Researcher: How can an antibody cover a surface where hydrophobic side chains lie among lysines, arginines and acids, without stranding those charges away from water? That is the problem at this site of helices, strands and loops on the UPF0235 protein ENJ00_10210 from Planctomycetota.

The target sequence is: MSPIEPTDGGVLIRIKAVPGAKREQIAGRLGDRLKVKVSAPPEAGKANKAICAIIAKQLAVKSAAVEVIKGMSNPEKTIRVLGISAEVARDRLGLGEESA

The starting antibody Fv is: VH: QVQLQESGPGLVKPSETLSLTCTVSGFSISNAWLNWIRQPPGKGLEWIGIILPFGITSYNSAVKSRVTISKDTSKNQFSLKLSSVTAADTAVYYCARLDIDLETESIEDYWGQGTLVTVSS VL: DIQMTQSPSSLSASVGDRVTITCRASQSVSYLLNWYQQKPGKAPKLLIYYANKLESGVPSRFSGSGSGTDFTFTISSLQPEDIATYYCQQTYLFPYTFGQGTKLEIK

Predicted structure:
Amino acid sequence: MSPIEPTDGGVLIRIKAVPGAKREQIAGRLGDRLKVKVSAPPEAGKANKAICAIIAKQLAVKSAAVEVIKGMSNPEKTIRVLGISAEVARDRLGLGEESA
Amino acid sequence: QVQLQESGPGLVKPSETLSLTCTVSGFSISNAWLNWIRQPPGKGLEWIGIILPFGITSYNSAVKSRVTISKDTSKNQFSLKLSSVTAADTAVYYCARLDIDLETESIEDYWGQGTLVTVSS
Amino acid sequence: DIQMTQSPSSLSASVGDRVTITCRASQSVSYLLNWYQQKPGKAPKLLIYYANKLESGVPSRFSGSGSGTDFTFTISSLQPEDIATYYCQQTYLFPYTFGQGTKLEIK
Repeated sequence: MSPIEPTDGGVLIRIKAVPGAKREQIAGRLGDRLKVKVSAPPEAGKANKAICAIIAKQLAVKSAAVEVIKGMSNPEKTIRVLGISAEVARDRLGLGEESA
Repeated sequence: QVQLQESGPGLVKPSETLSLTCTVSGFSISNAWLNWIRQPPGKGLEWIGIILPFGITSYNSAVKSRVTISKDTSKNQFSLKLSSVTAADTAVYYCARLDIDLETESIEDYWGQGTLVTVSS
Repeated sequence: DIQMTQSPSSLSASVGDRVTITCRASQSVSYLLNWYQQKPGKAPKLLIYYANKLESGVPSRFSGSGSGTDFTFTISSLQPEDIATYYCQQTYLFPYTFGQGTKLEIK
């Protein structure tokens, strides 16, 4: 099952967060989730803000278009991204090549 | 103020590896969208590939099996390696930053001057 | 891969003429279409991004329009310094692809 689910007006992205990393990185697919390493500690929504910033920059969308909608206190998160198709999102997140 | 500069051998023998470095000043490459583009003499532009900020690369399908793009943020450099070259790889090679800053709705369009690489015996 | 077909491949026009170049994508690229100018011996220069947005410092005689598969680049009044080859490029999906180019000459 793809980490990317199309929605009306955008996509949902299933994430596995790895907080406290030395370097921020999109680390590929882990099952039905995209593994994202963040430098921010896990506390008080800091990791959530960092993940959204990474995703917004990677997808070339505005920060306001990106929001955690599930898993605010859980490393398994769902991110909503507006204004992008599933096709483009998969491509820019390095997931298009795994779809055979 | 912003400068991208290609460097590397101008002559490469067939079957060997073409290796180029882009040295960047005026911005940090850490979060930039960094491209290689080439142009055979007298022909059109061909996108070779890109390295994105967070470890993702993507390559032109025609060269994907032979190409690697990487970066060294400590030197503010990114590089192109193209293995098993033939005469068809003779081109001017450009490095470029091509990205859009969505917070300010501006675009970054910076190119190196280009370097000719000739593949010949 | 998305193929970009540019028309015409070359054209000659007089100073003051309105010049139109078209670009057709093999599938929708939404509005993620750029236009570049390349003068002989120089790197390409971005003129238009997002199909119709003028890059900073580019003269207002240049414009772009279209979305989806069909795009148009226009020079409203050709100037001698506009002699160049013009390329469209889609940035919707990797691999990014350029059109074949349009060589513009002055009569």

Modeller: All the structures here are computed, so every effect on binding is a prediction and none is a measurement. H: and L: mark the antibody's heavy and light chains, each numbered sequentially, and residues without a prefix belong to the target.

Researcher: What does H:P53A do in CDR-H2?

Modeller: It is predicted to be tolerated, with no real change. Proline and alanine both only graze Lys57 and Gln58 on a target helix, so the ring probably contributes little here. A new hydrogen bond from the H:Asn31 backbone to Lys57 brings no net gain, and the starting design remains the running best.

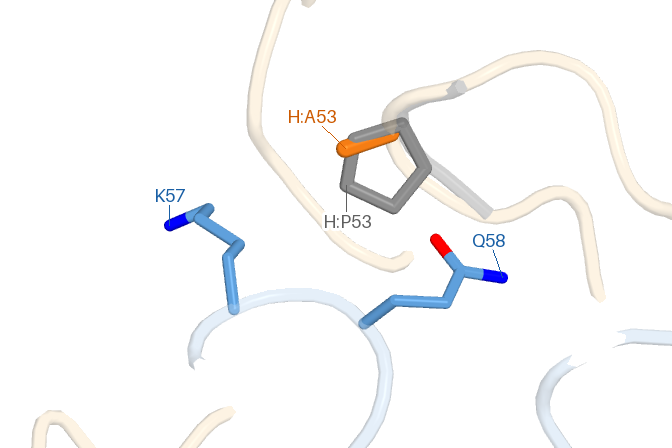
H:P53A beside Lys57 and Gln58, with the old side chain gray, the new one orange and target residues blue. These views use one predicted model apiece and draw its polar contacts as dashes; a bond that most other predictions lack is treated as absent in the text.

Researcher: And H:F54T, next door?

Modeller: That variant is predicted to be severely damaging. H:Phe54 lies against Glu24, Gln25 and Ile26 on a strand and Ile54 and Lys57 on a helix, and its backbone hydrogen-bonds to that of Ile26. With threonine, no reliable binding arrangement emerges. A short, polar side chain probably cannot bridge strand and helix.

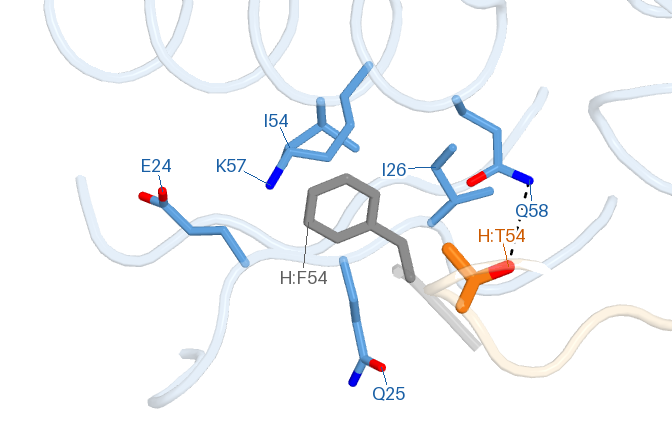
H:F54T with target residues including Glu24, Ile26, Ile54 and Lys57.

Researcher: How does L:Y92H fare in CDR-L3?

Modeller: It is predicted to be advantageous, and it joins the running best. Tyrosine rests on Val88, whereas histidine only brushes Val88 and Arg92. Elsewhere, the H:Phe54 backbone gains a hydrogen bond to Gln58. The smaller ring may let the antibody settle more favorably, although the local contacts alone do not explain the gain.

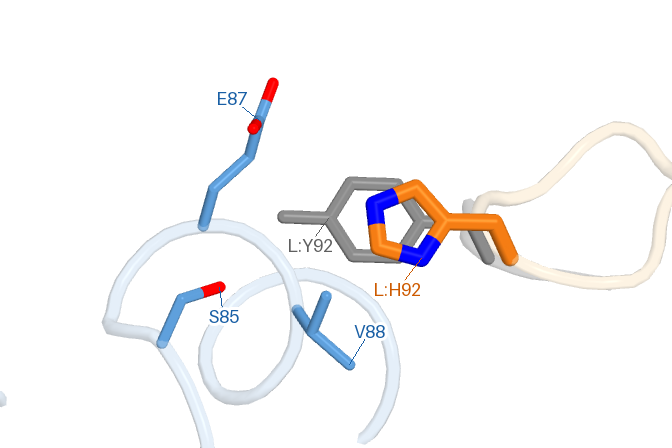
L:Y92H near Ser85, Glu87 and Val88.

Researcher: What about L:F94S in the same loop?

Modeller: Serine is predicted to be tolerated, about level with the running best, and is not carried forward. L:Phe94 leans on Asp91 and Arg92 and makes a backbone hydrogen bond to Asp91. Serine keeps that bond and trades the packing for a side-chain hydrogen bond to Asp91. H:Glu103 also gains a hydrogen bond to Ser63, and L:His92 settles against Val88. Together these may offset the missing ring.

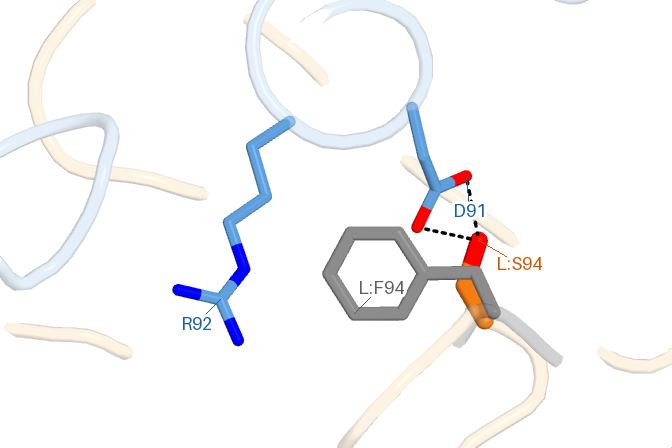
L:F94S beside Asp91 and Arg92.

Researcher: And L:F94Y?

Modeller: This one is predicted to be highly damaging. Tyrosine keeps phenylalanine's contacts with Asp91 and Arg92, so they offer no explanation. Farther away, H:Trp33 loses its packing against Arg92, H:Phe54 loses its bond to Gln58, and H:Asn31 exchanges packing against Lys57 for a backbone hydrogen bond. The added hydroxyl may disturb how the heavy chain sits.

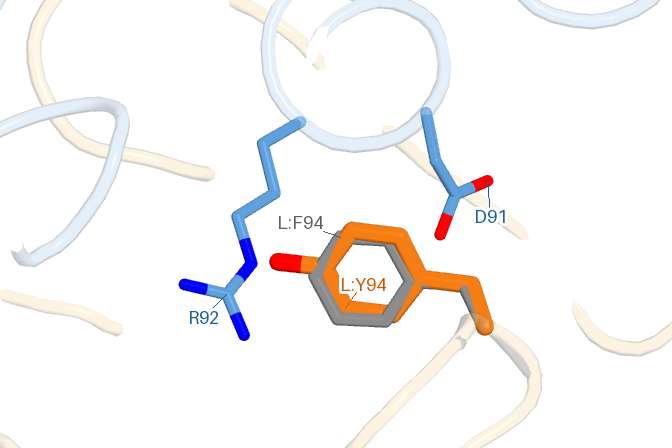
L:F94Y beside Asp91 and Arg92.

Researcher: What happens with H:L102D in CDR-H3?

Modeller: The effect is predicted to be strongly damaging. Leucine covers Ala60 and Val61 in a target loop. Aspartate finds no lasting contact, and the antibody shifts on the target. Those nonpolar side chains presumably give a carboxylate nothing in return for the water it would shed.

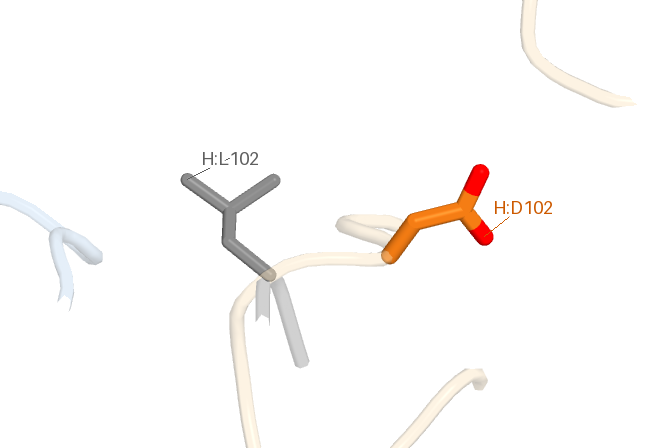
H:L102D, with no target residue near enough to be drawn.

Researcher: How about H:W33E in CDR-H1?

Modeller: Glutamate there is predicted to be severely damaging. Tryptophan lies against Ala60 and Arg92, while the variant has no dependable docked position. An acid might seem a natural partner for arginine, but the broad indole ring probably supplies packing that a flexible, charged chain cannot replace.

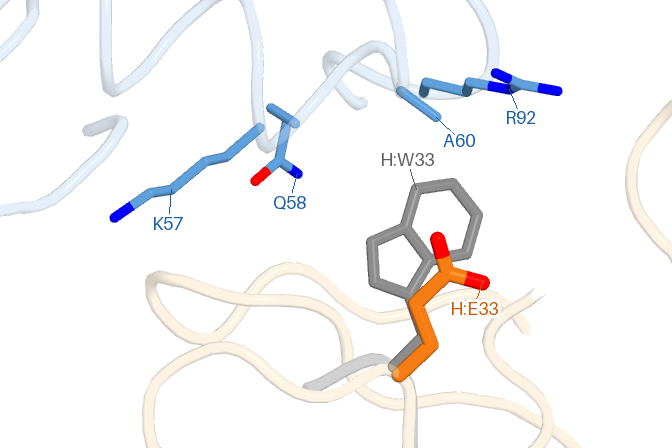
H:W33E in an overlay with Lys57, Gln58, Ala60 and Arg92.

Researcher: What does H:L52Y do in CDR-H2?

Modeller: It is predicted to be very damaging. In the running best, leucine sits against Gln58 and Arg92. With tyrosine the antibody moves, and the new ring meets Leu82 instead. Packing is also lost between H:Asn31 and Lys57, H:Trp33 and Arg92, and H:Phe54 and Glu24. The ring may be too large for the space leucine occupies.

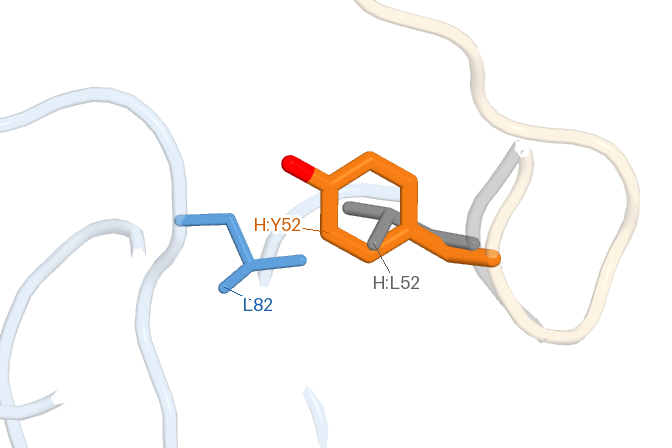
H:L52Y in an overlay with Leu82.

Researcher: And H:F54D?

Modeller: A severely damaging effect is predicted. Phenylalanine spans strand and helix, with backbone bonds to Ile26 and Gln58, but the aspartate variant yields no trustworthy complex. As with threonine, much of the nonpolar surface is gone, and burying a charge beside Ile26 and Ile54 is probably costly too.

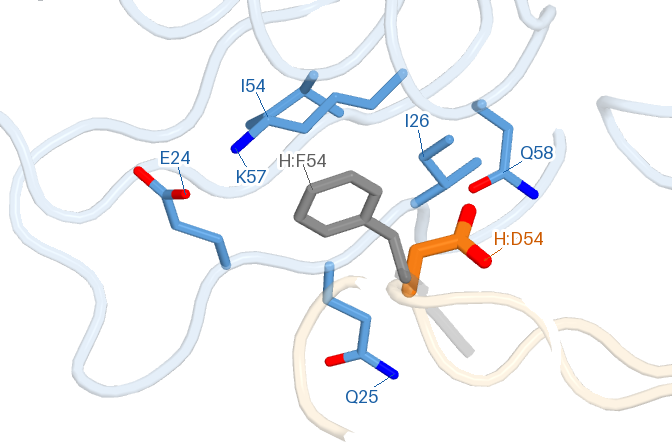
H:F54D in an overlay with target residues including Glu24, Ile26, Ile54 and Gln58.

Researcher: What comes of H:L52D?

Modeller: It too is predicted to be severely damaging. Leucine's packing against Gln58 and Arg92 gives way to a complex too uncertain to interpret. Taken with tyrosine, this suggests the position needs a medium-sized hydrophobic side chain, even with an arginine nearby.

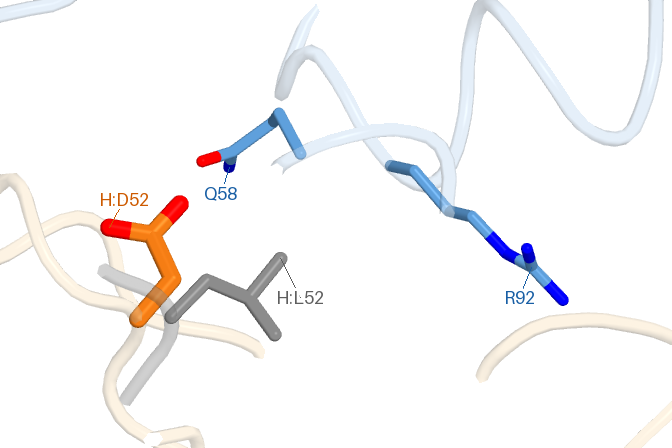
H:L52D in an overlay with Gln58 and Arg92.

Researcher: How does L:H92W compare?

Modeller: Tryptophan is predicted to be damaging. It presses against Val88, where histidine only skims Val88 and Arg92. Tyrosine also makes that contact and also fares worse than histidine, so a larger ring here seems to add contact without improving the overall fit.

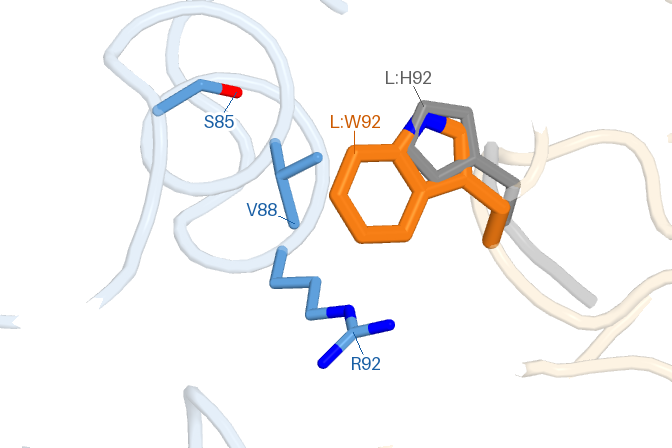
L:H92W near Ser85, Val88 and Arg92.

Researcher: What about L:F94R?

Modeller: That mutation is predicted to be strongly damaging. Arginine still touches Asp91 and forms a salt bridge with it, but phenylalanine's backbone bond to Asp91 and packing against Arg92 disappear as the antibody shifts. New hydrogen bonds join the L:Thr91 backbone to Arg92 and L:Tyr96 to Asp91, and L:His92 meets Val88. These gains apparently cannot make up for the altered seating.

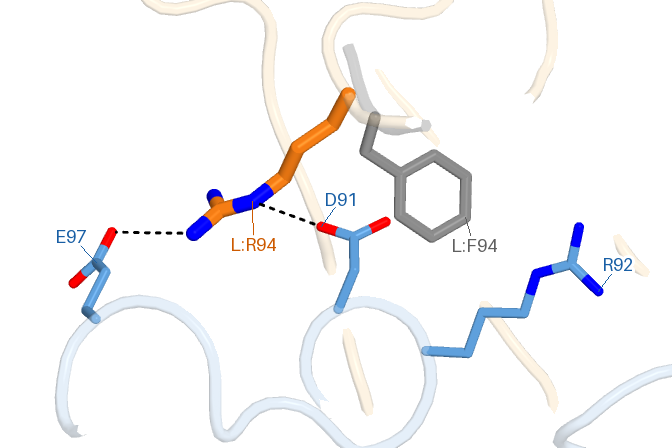
L:F94R with Asp91, Arg92 and Glu97.

Researcher: And H:E103Y in CDR-H3?

Modeller: The swap is predicted to be damaging. Glutamate and tyrosine both lie against Lys62, so the contacts do not settle why. Losing a negative charge near that lysine is one plausible cost.

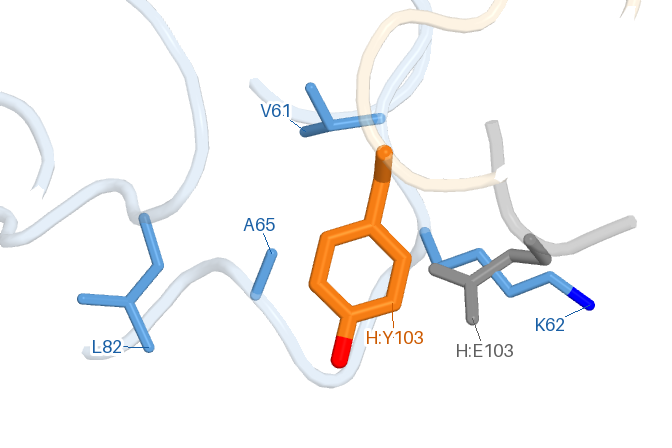
H:E103Y in an overlay with Val61, Lys62, Ala65 and Leu82.

Researcher: What does H:F54I do?

Modeller: Isoleucine is predicted to be highly damaging. The antibody is displaced, and the residue leaves phenylalanine's site between strand and helix to touch Ala64. H:Leu52 loses Gln58, and H:Ile56 loses Ile26 and Gly94. Hydrophobicity alone seems insufficient. Like threonine, isoleucine branches at the beta carbon, which may hinder the backbone pairing with Ile26.

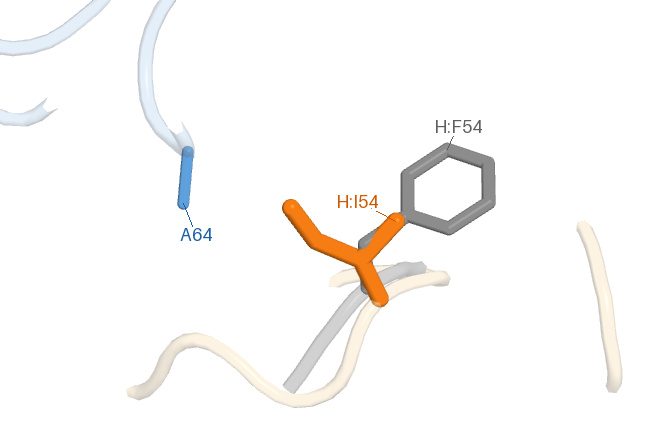
H:F54I in an overlay with Ala64.

Researcher: And H:F54L?

Modeller: Leucine is predicted to be strongly advantageous, and it joins L:Y92H in the running best. It keeps the backbone bonds to Ile26 and Gln58 and the packing against Glu24, Gln25, Ile26, Ile54 and Gln58, while giving up Lys57 and reaching Val36. Nearby, H:Trp33 gains a hydrogen bond to the Lys57 backbone, and both it and H:Pro53 close against Gln58. Leucine is smaller than phenylalanine and branches one carbon farther out than isoleucine, so it may fit more snugly and draw its neighbors in.

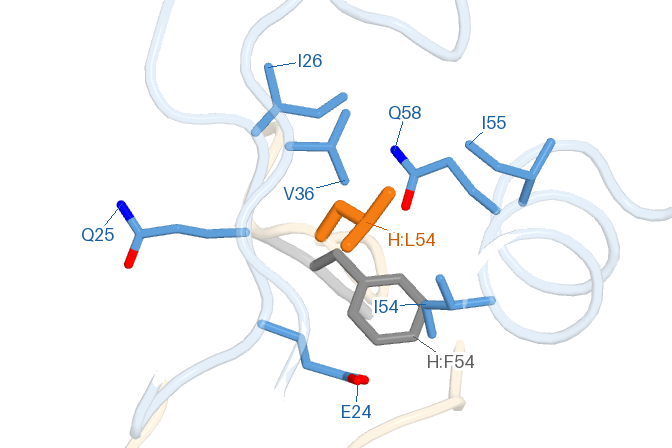
H:F54L with target residues including Ile26, Val36, Ile54 and Gln58.

Researcher: How does H:N31W fare in CDR-H1?

Modeller: The variant is predicted to be advantageous and becomes the running best. Asparagine rests against Lys57 alone. Tryptophan extends along the helix over Ala53, Ile54 and Lys57 and hydrogen-bonds to Glu24, while H:Pro53 gains contact with Ile54. Indole probably suits this mixed patch because it combines a wide nonpolar face with an NH donor.

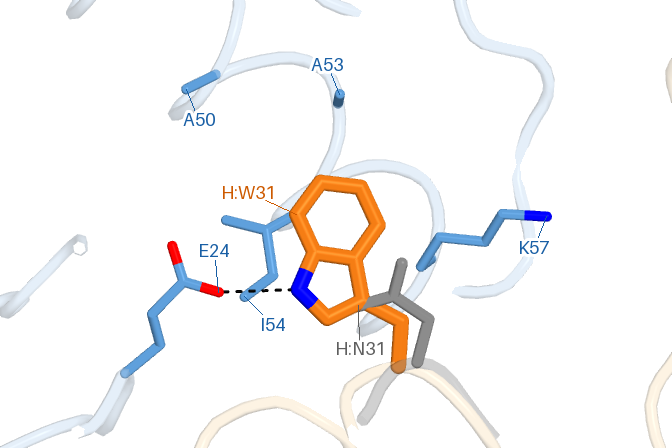
H:N31W with Glu24, Ala50, Ala53, Ile54 and Lys57.

Researcher: Which design is best overall?

Modeller: The one carrying L:Y92H+H:F54L+H:N31W. It is predicted to be far better than the start, and its interface is modelled with confidence.

Its sequence is: VH: QVQLQESGPGLVKPSETLSLTCTVSGFSISWAWLNWIRQPPGKGLEWIGIILPLGITSYNSAVKSRVTISKDTSKNQFSLKLSSVTAADTAVYYCARLDIDLETESIEDYWGQGTLVTVSS VL: DIQMTQSPSSLSASVGDRVTITCRASQSVSYLLNWYQQKPGKAPKLLIYYANKLESGVPSRFSGSGSGTDFTFTISSLQPEDIATYYCQQTHLFPYTFGQGTKLEIK

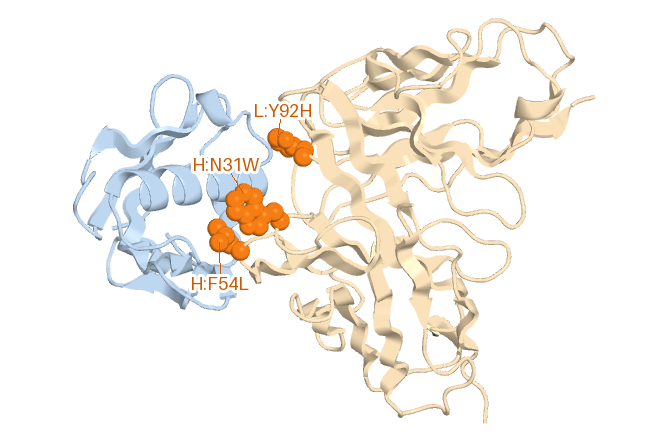
The whole final complex, with the target pale blue, the binder pale orange and the side chains that differ from the start as orange spheres.

Researcher: What does this target want from a binder?

Modeller: The predictions favor closely fitted hydrophobic side chains supported by hydrogen bonds. H:Leu54 sits between strand and helix with its backbone paired to Ile26, flanked by H:Leu52 on Gln58 and Arg92 and by the unvaried H:Ile56 on Ile26, Leu93 and Gly94. H:Trp31 and H:Trp33 each supply a broad ring and a hydrogen bond. Along Val61, Lys62 and Ser63, the preference is for nonpolar H:Leu102 followed by acidic H:Glu103.

On the light chain, they favor L:His92 over larger rings, and accept either L:Phe94 or L:Ser94 with a backbone bond to Asp91. They disfavor acids in place of H:Trp33, H:Leu52, H:Leu54 or H:Leu102, beta-branched threonine or isoleucine at H:54, tyrosine at H:52, H:103 or L:94, and arginine at L:94. On this surface, a new contact or salt bridge is not expected to help if it unseats the rest of the interface.